# An antibody Fv against phosphate acetyltransferase

A helical glutamate, met by an antibody arginine and tyrosine, sat at the centre of this site on phosphate acetyltransferase from Enterobacteriaceae. All structures and binding effects described here came from computation rather than measurement.

Target sequence: MSRTIMLIPTGTSVGLTSVSLGVIRAMERKGVRLSVFKPIAQPRSGGDAPDQTTTIVRASSSTTTAAEPLKMSHVESLLSSNQKDVLMEEIIANYHANTQDAEVVLVEGLVPTRKHQFAQALNFEIAKNVER

Starting Fv: VH: EVKLDETGGGLVQPGRPMKLSCVASGFDFSEYRMNWVRQSPEKGLEWVAQISSAFSGGETYYSDSVKGRFTISRDDSKSSVYLQMNNLRVEDMGIYYCTGTYAYDDYWGQGTSVTVSS VL: DVVMTQTPLSLPVSLGDQASISCRSSQSLDVGYYYNYFRWYLQKPGQSPKVLIYKVSNLYSGVPDRFSGSGSGTDFTLKISRVEAEDLGVYFCSQDINRRLTFGGGTKLEIK

Predicted starting complex, target first:
């Protein structure tokens, strides 16, 4: 039975990537089978560039897995067409498909920005639904 | 245990209305998008209507064959979804199933029979 | 709407045979994301449809491993390695892109 830890940022300047990497390294030192789940890519450069945490984990760890995040352009398309339920279904499906073999899953929550105000509501909905 | 329990079917004359109900249990109903799907020998399985989850605002969607005549609605406090069918036609006849979907979850009721005959 | 075409319409088999059922969609179901809404169902006489396979190839809980699903794009296949009496009935494929569910016309798996 896996356990889930979700990091939910309180603002834009909280260094979420650094906190995530610190937790990841601590878990790896203890030999934990860890999977990292970022629901939606939030690259610093914007657009559909690769997610920073996901890229670092894949490049630097052979034992920790990181699922491919949803692209922001796809997410924005679903939101603009009033398809929040489809978005949640895709997030939760991706979570389960990519975390089955983990002892611990670290969910990196979404950073609320001026452009992405939906992040707060989505973080809470994700936390609710990854528990089962 | 998941259960979807459809009621309200029966015999109705063409042009008349009928309302179907579906009561759900065993899952977090408000998170699921709910559908009505009907089945007839001639057309097989045919999607009728969908209502989105509460998180998505309860938006409604209809097949072209029923649009303007049928209304889907939900009451999350009662874990229920409804189908109001107006101006029923012979081609609307069949078994009506209530279904619920969330990601890979896909729940079906036992169905309620709708017979449209003069 | 996405049209789902199943073949064959009727599949007579002997118990223990392999069975293969095909489903073709009118447009690609590979929409570039992690969840594919393609499903296979079995409907036994007098019962509602029961989901067998979700996401093209994943067995639903309680479904025997003699069932398998495969495919991508527009072409999907359900296989039964050794048909048992409890497998008889009508098989349907379905898709759920853009909320407009569409179903295949069905394939009746029957003895002969």
């Amino acid at each position: 039975m896996s356990r889930t830890i979700m990091l939910i940022p309180t603002g834009t300047s909280v260094g979420l990537t650094s906190v995530s990497l610190g937790v990841i390294r601590a878990m790896e030192r203890k030999g934990v089978r860890l999977s990292v789940f970022k629901p939606i890519a939030q690259p610093r450069s914007g657009g559909d560039a690769p997610d920073q945490t996901t890229t670092i984990v894949r490049a630097s760890s052979s034992t920790t897995t990181a699922a491919e995040p949803l692209k922001m352009s796809h997410v924005e398309s679903l939101l603009s067409s009033n398809q929040k339920d489809v978005l949640m279904e895709e997030i939760i499906a991706n979570y389960h498909a990519n975390t089955q073999d983990a002892e611990v899953v670290l969910v990196e929550g979404l950073v609320p920005t001026r452009k992405h105000q939906f992040a707060q509501a989505l973080n809470f909905e994700i936390a609710k639904n990854v528990e089962r | 245990e998941v259960k979807l329990d459809e009621t309200g079917g029966g015999l109705v004359q063409p042009g008349r209305p009928m309302k179907l109900s579906c009561v759900a249990s065993g899952f977090d109903f408000s998170e699921y998008r709910m559908n009505w799907v009907r089945q007839s020998p001639e057309k097989g399985l045919e999607w009728v209507a969908q209502i989105s989850s509460a998180f998505s605002g309860g938006e409604t969607y209809y097949s072209d064959s029923v649009k303007g005549r049928f209304t889907i609605s939900r009451d999350d406090s009662k874990s229920s979804v409804y189908l109001q069918m107006n101006n029923l036609r012979v081609e609307d006849m069949g078994i009506y199933y209530c279904t619920g979907t969330y990601a890979y979850d896909d729940y079906w009721g036992q169905g309620t029979s709708v017979t449209v005959s003069s | 709407d996405v049209v789902m075409t199943q073949t064959p319409l009727s599949l007579p088999v002997s118990l223990g045979d392999q069975a293969s059922i095909s489903c073709r969609s009118s447009q690609s179901l590979d929409v570039g994301y992690y969840y594919n809404y393609f499903r296979w169902y079995l409907q036994k006489p007098g019962q509602s449809p029961k989901v067998l396979i979700y996401k093209v190839s994943n067995l639903y809980s309680g479904v025997p491993d003699r069932f398998s699903g495969s495919g991508s794009g527009t072409d999907f296949t359900l296989k039964i390695s050794r048909v048992e009496a409890e497998d008889l009935g009508v098989y349907f494929c379905s898709q759920d892109i853009n909320r407009r569910l569409t179903f295949g016309g069905g394939t009746k798996l029957e003895i002969k």

That glutamate was target E89, paired with heavy-chain R33. Numbering runs sequentially along each chain, not by an antibody scheme.

## The heavy-chain loops around target D85 and E89

The first mutant combined heavy-chain S52K and Y104T. S52 had grazed target D85, and Y104 had rested on target H96. The predicted result was a large loss in binding relative to the starting design. K52 formed a salt bridge with D85, while T104 held no steady contact. The new charge pair apparently could not offset lost packing, or brought its own crowding.

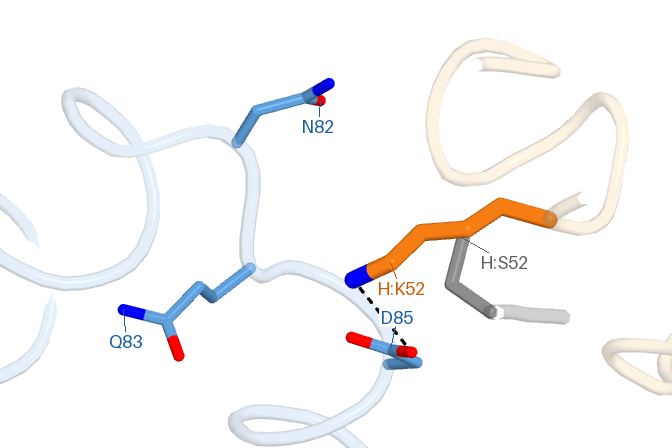
Heavy-chain S52K beside target N82, Q83 and D85, with the old side chain gray, the new one orange and target residues blue. The close-ups each come from a single predicted structure, whose polar contacts are dashed; some don't hold up in repeat predictions, and the text doesn't count them.

Heavy-chain D28E and Y102S came with light-chain K55M. D28 had paired with target K128, Y102 had covered target E89, I92 and N129, and K55 had brushed target A97. Binding was expected to fall sharply relative to the running best. The complex could not be placed reliably; removing the central ring was a plausible but unisolated cause.

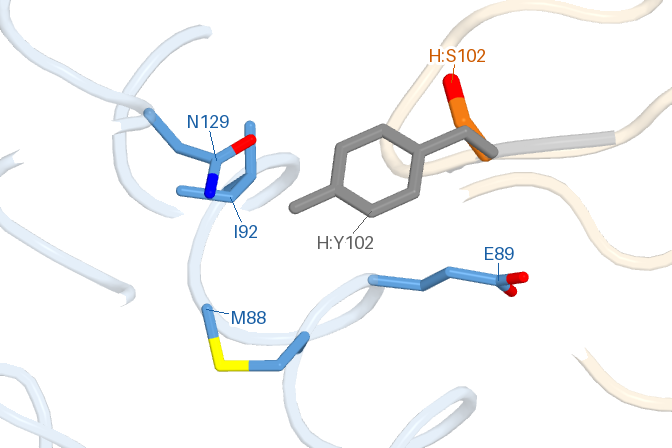
Heavy-chain Y102S with target M88, E89, I92 and N129.

Next were heavy-chain G57N, Y102L and Y104H, replacing a glycine without steady contacts and the tyrosines over target E89 and H96. The changes seemed to hurt predicted binding badly. L102 reached only E89, N57 and H104 held nothing, and heavy-chain A103 lost its backbone hydrogen bond to E89. The smaller side chains probably covered the helix too sparsely.

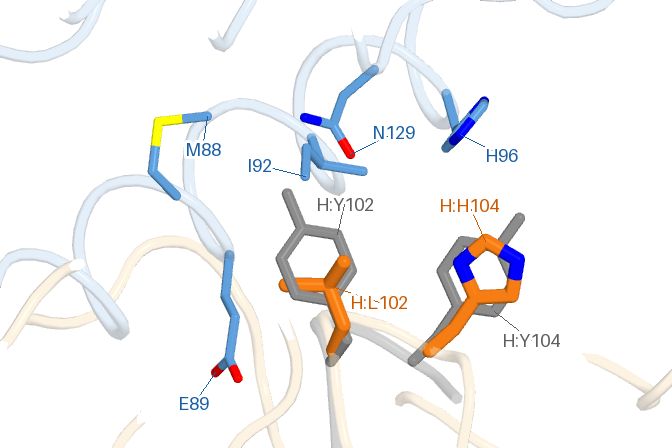
Heavy-chain Y102L and Y104H with target M88, E89, I92, H96 and N129.

Heavy-chain Y102F alone removed the hydroxyl from the ring lying on target E89, I92 and N129. Computationally, this mutant bound favorably and became the running best. F102 kept those contacts and added target M88, while heavy-chain F55 traded target L122 for D85. A ring without a polar tip likely suited the greasy M88 and I92 patch.

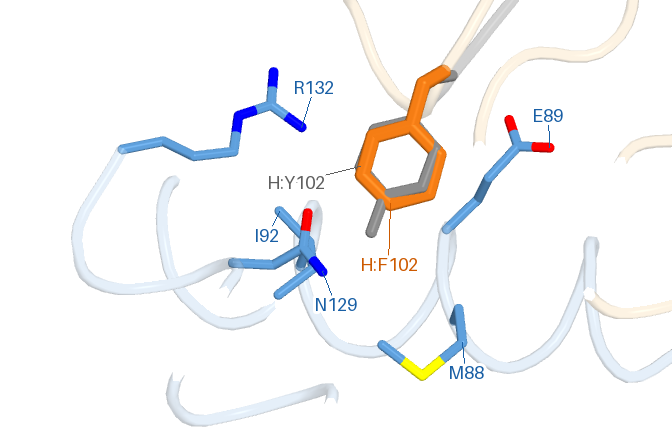
Heavy-chain Y102F with target M88, E89, I92, N129 and R132.

## CDR-H2 and the light-chain edge

On the Y102F background, heavy-chain F55E accompanied light-chain Y34R. F55 had lain across target K84, D85, M88 and E125, and Y34 against target L70. The mutant was classed as reducing predicted affinity. E55 sat near the like-charged E125, and R34 found no steady partner. Repulsion and lost aromatic packing could both have contributed.

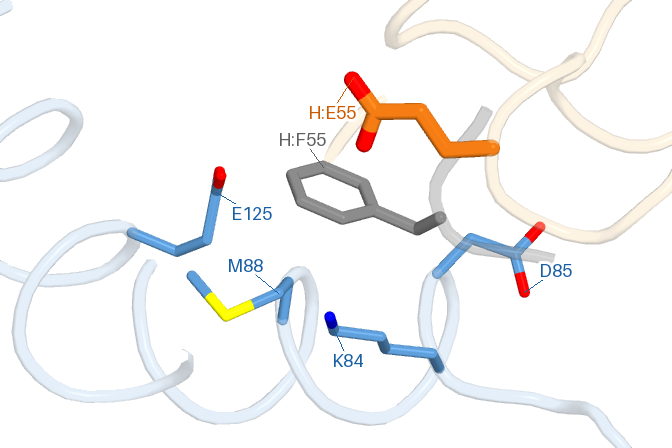
Heavy-chain F55E with target K84, D85, M88 and E125.

Light-chain R99N replaced an arginine that had formed a salt bridge with target D85. Compared with the running best, it showed a loss of modelled affinity. N99 only skimmed target Q83, and the bridge between heavy-chain D28 and target K128 also disappeared. D85 appeared to need this long, positive partner.

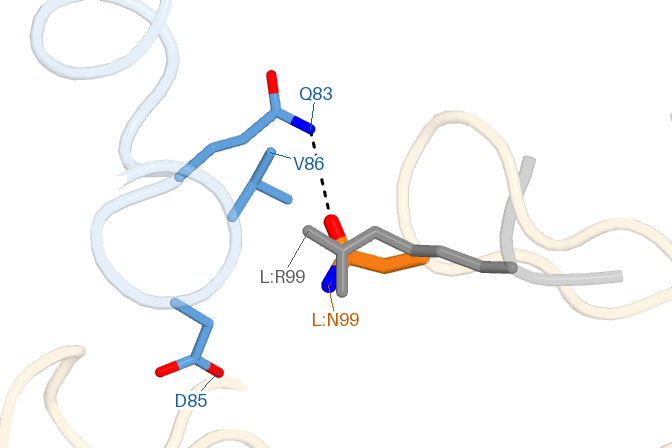
Light-chain R99N with target Q83, D85 and V86.

Light-chain G32S added a small side chain where glycine had made no steady contact. The computed result was parity with the running best, which was retained. S32 brushed target E90, while light-chain Y33 let go of target H74.

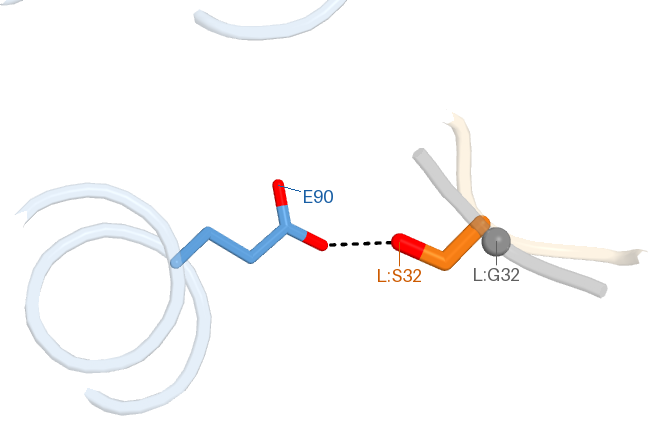
Light-chain G32S beside target E90.

## The residues surrounding target E89

Heavy-chain R33Y, F102P and A103S altered the salt bridge to target E89, the ring over it, and the alanine whose backbone hydrogen-bonded to it. Binding was expected to drop steeply relative to the running best. No dependable binding arrangement emerged. Losing charge pairing and aromatic cover together probably undermined the centre of the interface.

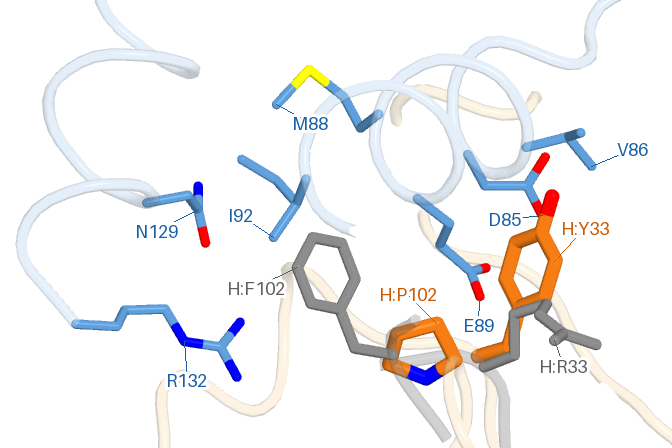
Heavy-chain F102P and R33Y, laid onto the earlier design's pose, with target D85, M88, E89, I92 and neighbours.

Heavy-chain F55S was combined with light-chain Y35G and Y37D. F55 had covered the target M88 area, Y35 had leaned on target E90 and A93, and Y37 had hydrogen-bonded to E89. The set seemed to hurt modelled binding severely. None of the replacements held a steady contact. Stripping the rings likely cost too much packing, and an aspartate was a poor match for this acidic helix.

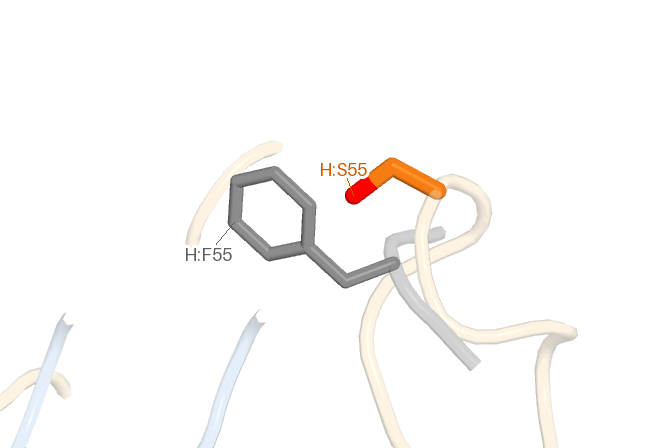
Heavy-chain F55S, with the old binder laid onto the new pose and no target residue near enough to draw.

## CDR-H1, CDR-H2 and the target's C-terminal end

Heavy-chain E31D came with Y104F. E31 had paired with target K128 and hydrogen-bonded to target N129, close to the like-charged target E125; Y104 now rested on target A93. Computationally, the mutant bound unfavorably compared with the running best. F104 kept A93, while D31 kept both the salt bridge and the repulsion but lost N129. Shorter reach may have mattered, though the missing hydroxyl could not be excluded.

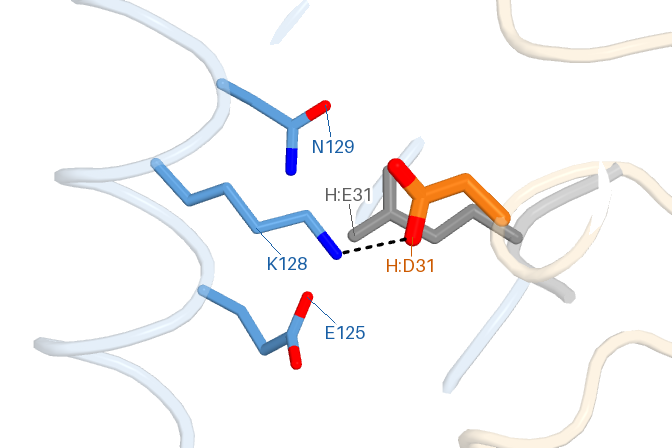
Heavy-chain E31D with target E125, K128 and N129.

Heavy-chain E31I and A54F replaced that same glutamate and an alanine with no steady contact. This mutant was classed as enhancing predicted affinity and became the running best. The pose shifted: I31 and F54 packed against target R132, heavy-chain S30 hydrogen-bonded to it, and heavy-chain D28 switched to it from K128. Heavy-chain F55 moved toward target I92 and N129. Relief of the E125 repulsion and nonpolar cover for the arginine's long side chain were both plausible reasons.

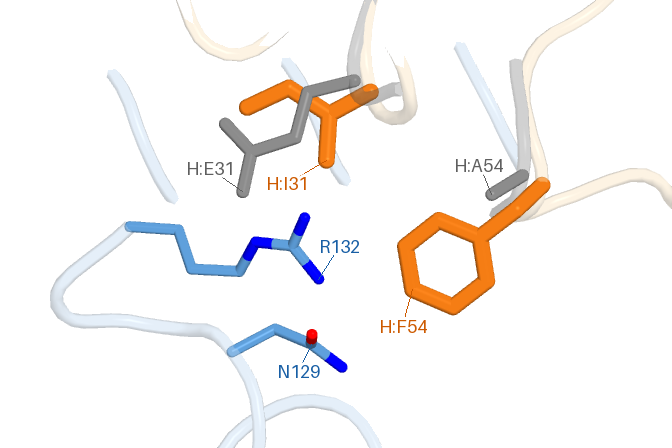
Heavy-chain E31I and A54F with target N129 and R132, the old binder laid onto the new pose.

With both carried forward, heavy-chain D28E and S52R altered the partner of target R132 and the serine grazing target D85. The mutant showed a large loss of computed affinity against the running best. R52 bridged to D85, but the pose moved, E28 paired with target K128, and heavy-chain S30 lost R132. As with S52K, a long cation may have been too bulky here, although neither was tried alone.

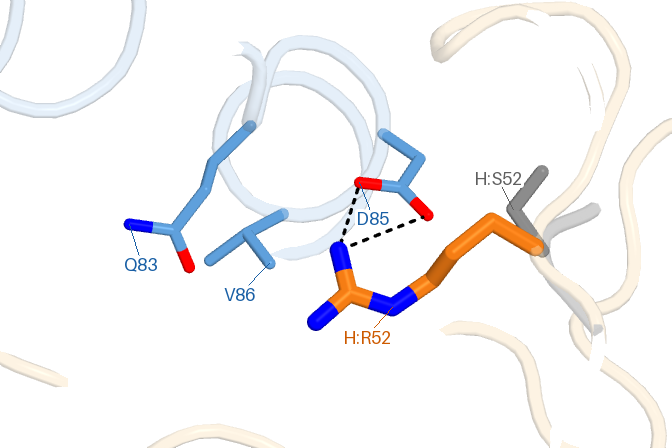
Heavy-chain S52R with target Q83, D85 and V86.

Light-chain G32S was examined again on this background, where the glycine still had no steady contact. The predicted result was a large loss relative to the running best. S32 held nothing, yet the pose shifted and heavy-chain D28, S30 and I31 all released target R132. Local contacts did not explain this, but a previously neutral mutation had evidently proved sensitive to its background.

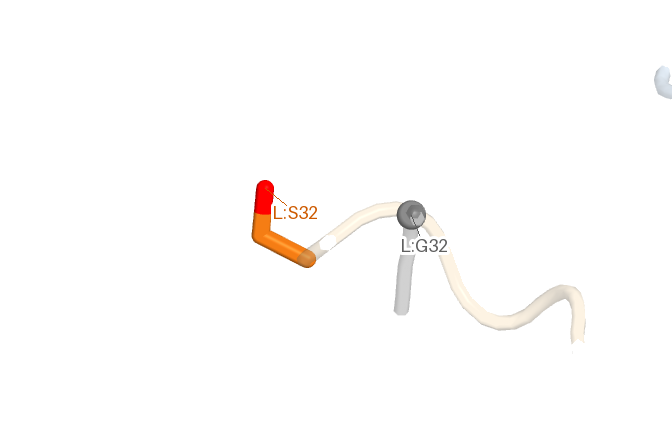
Light-chain G32S, with the old binder laid onto the new pose and no target residue within drawing range.

Heavy-chain S30E, F54I and G57N changed the serine and phenylalanine touching target R132, plus the glycine that lacked a steady partner. Binding was expected to increase, and this mutant became the running best. E30 packed on R132 and formed a salt bridge, I54 only grazed N129 and R132, and N57 stayed free. Heavy-chain S52 and Y61 gained hydrogen bonds to target D85 and N82, respectively. The added charge pair offered a likely explanation, though no mutant isolated it.

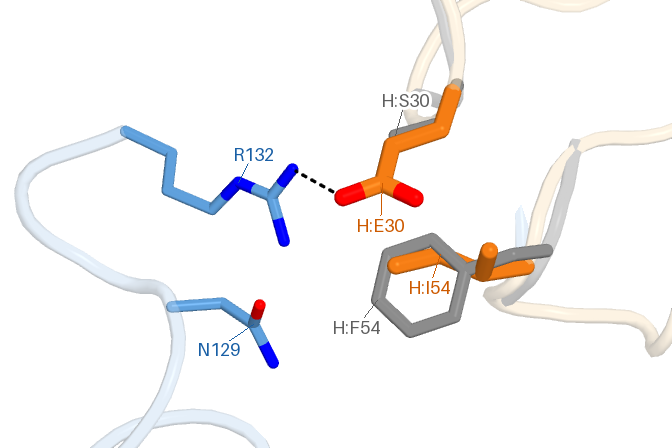
Heavy-chain S30E and F54I with target N129 and R132.

## The rings beside target E89 and E90

On that design, heavy-chain F102W was paired with light-chain Y37E. F102 had packed on target E89 and I92, and Y37 now hydrogen-bonded to target E90. The pair seemed to hurt predicted binding and was not kept. W102 reached the same residues as before, while E37 made no steady contact. The larger ring apparently added little, and an acid probably suited E90 poorly.

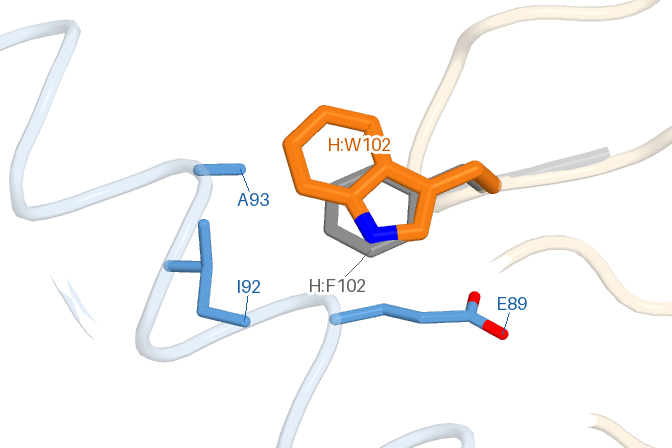
Heavy-chain F102W with target E89, I92 and A93.

## What the target wants

The overall best carried heavy-chain S30E, E31I, A54I, G57N and Y102F, with the light chain unchanged. It was predicted to bind far better than the start, through a confidently modelled interface.

Best Fv: VH: EVKLDETGGGLVQPGRPMKLSCVASGFDFEIYRMNWVRQSPEKGLEWVAQISSIFSNGETYYSDSVKGRFTISRDDSKSSVYLQMNNLRVEDMGIYYCTGTFAYDDYWGQGTSVTVSS VL: DVVMTQTPLSLPVSLGDQASISCRSSQSLDVGYYYNYFRWYLQKPGQSPKVLIYKVSNLYSGVPDRFSGSGSGTDFTLKISRVEAEDLGVYFCSQDINRRLTFGGGTKLEIK

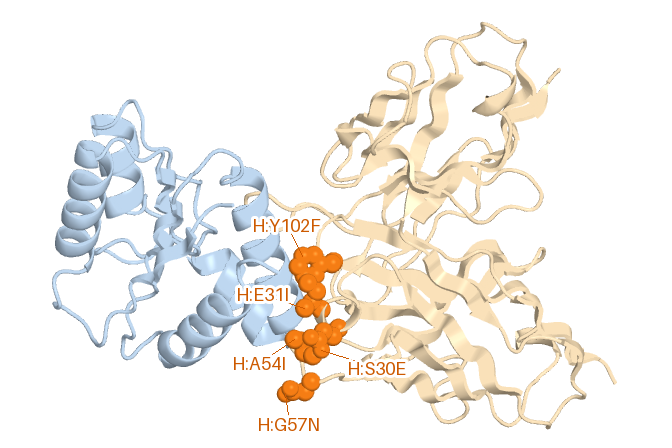
The whole final complex, with the target pale blue, the binder pale orange and side chains differing from the start as orange spheres.

The predictions favored arginines for the target's acidic helix: heavy-chain R33 at E89 and light-chain R99 at D85. They favored phenylalanines at heavy-chain 55 and 102 over the target M88 and I92 patch, with the heavy-chain A103 backbone bonded to E89. Target R132 was best met by acids at heavy-chain 28 and 30 and a nonpolar residue at 31. Light-chain Y35 and Y37 supplied packing and hydrogen bonds around target E90.

Mostly on evidence from combined mutations, the predictions disfavored shrinking the interface rings, placing acids at heavy-chain 55 or light-chain 37, and putting long cations at heavy-chain 52. They also favored keeping light-chain G32 once the binder had engaged target R132.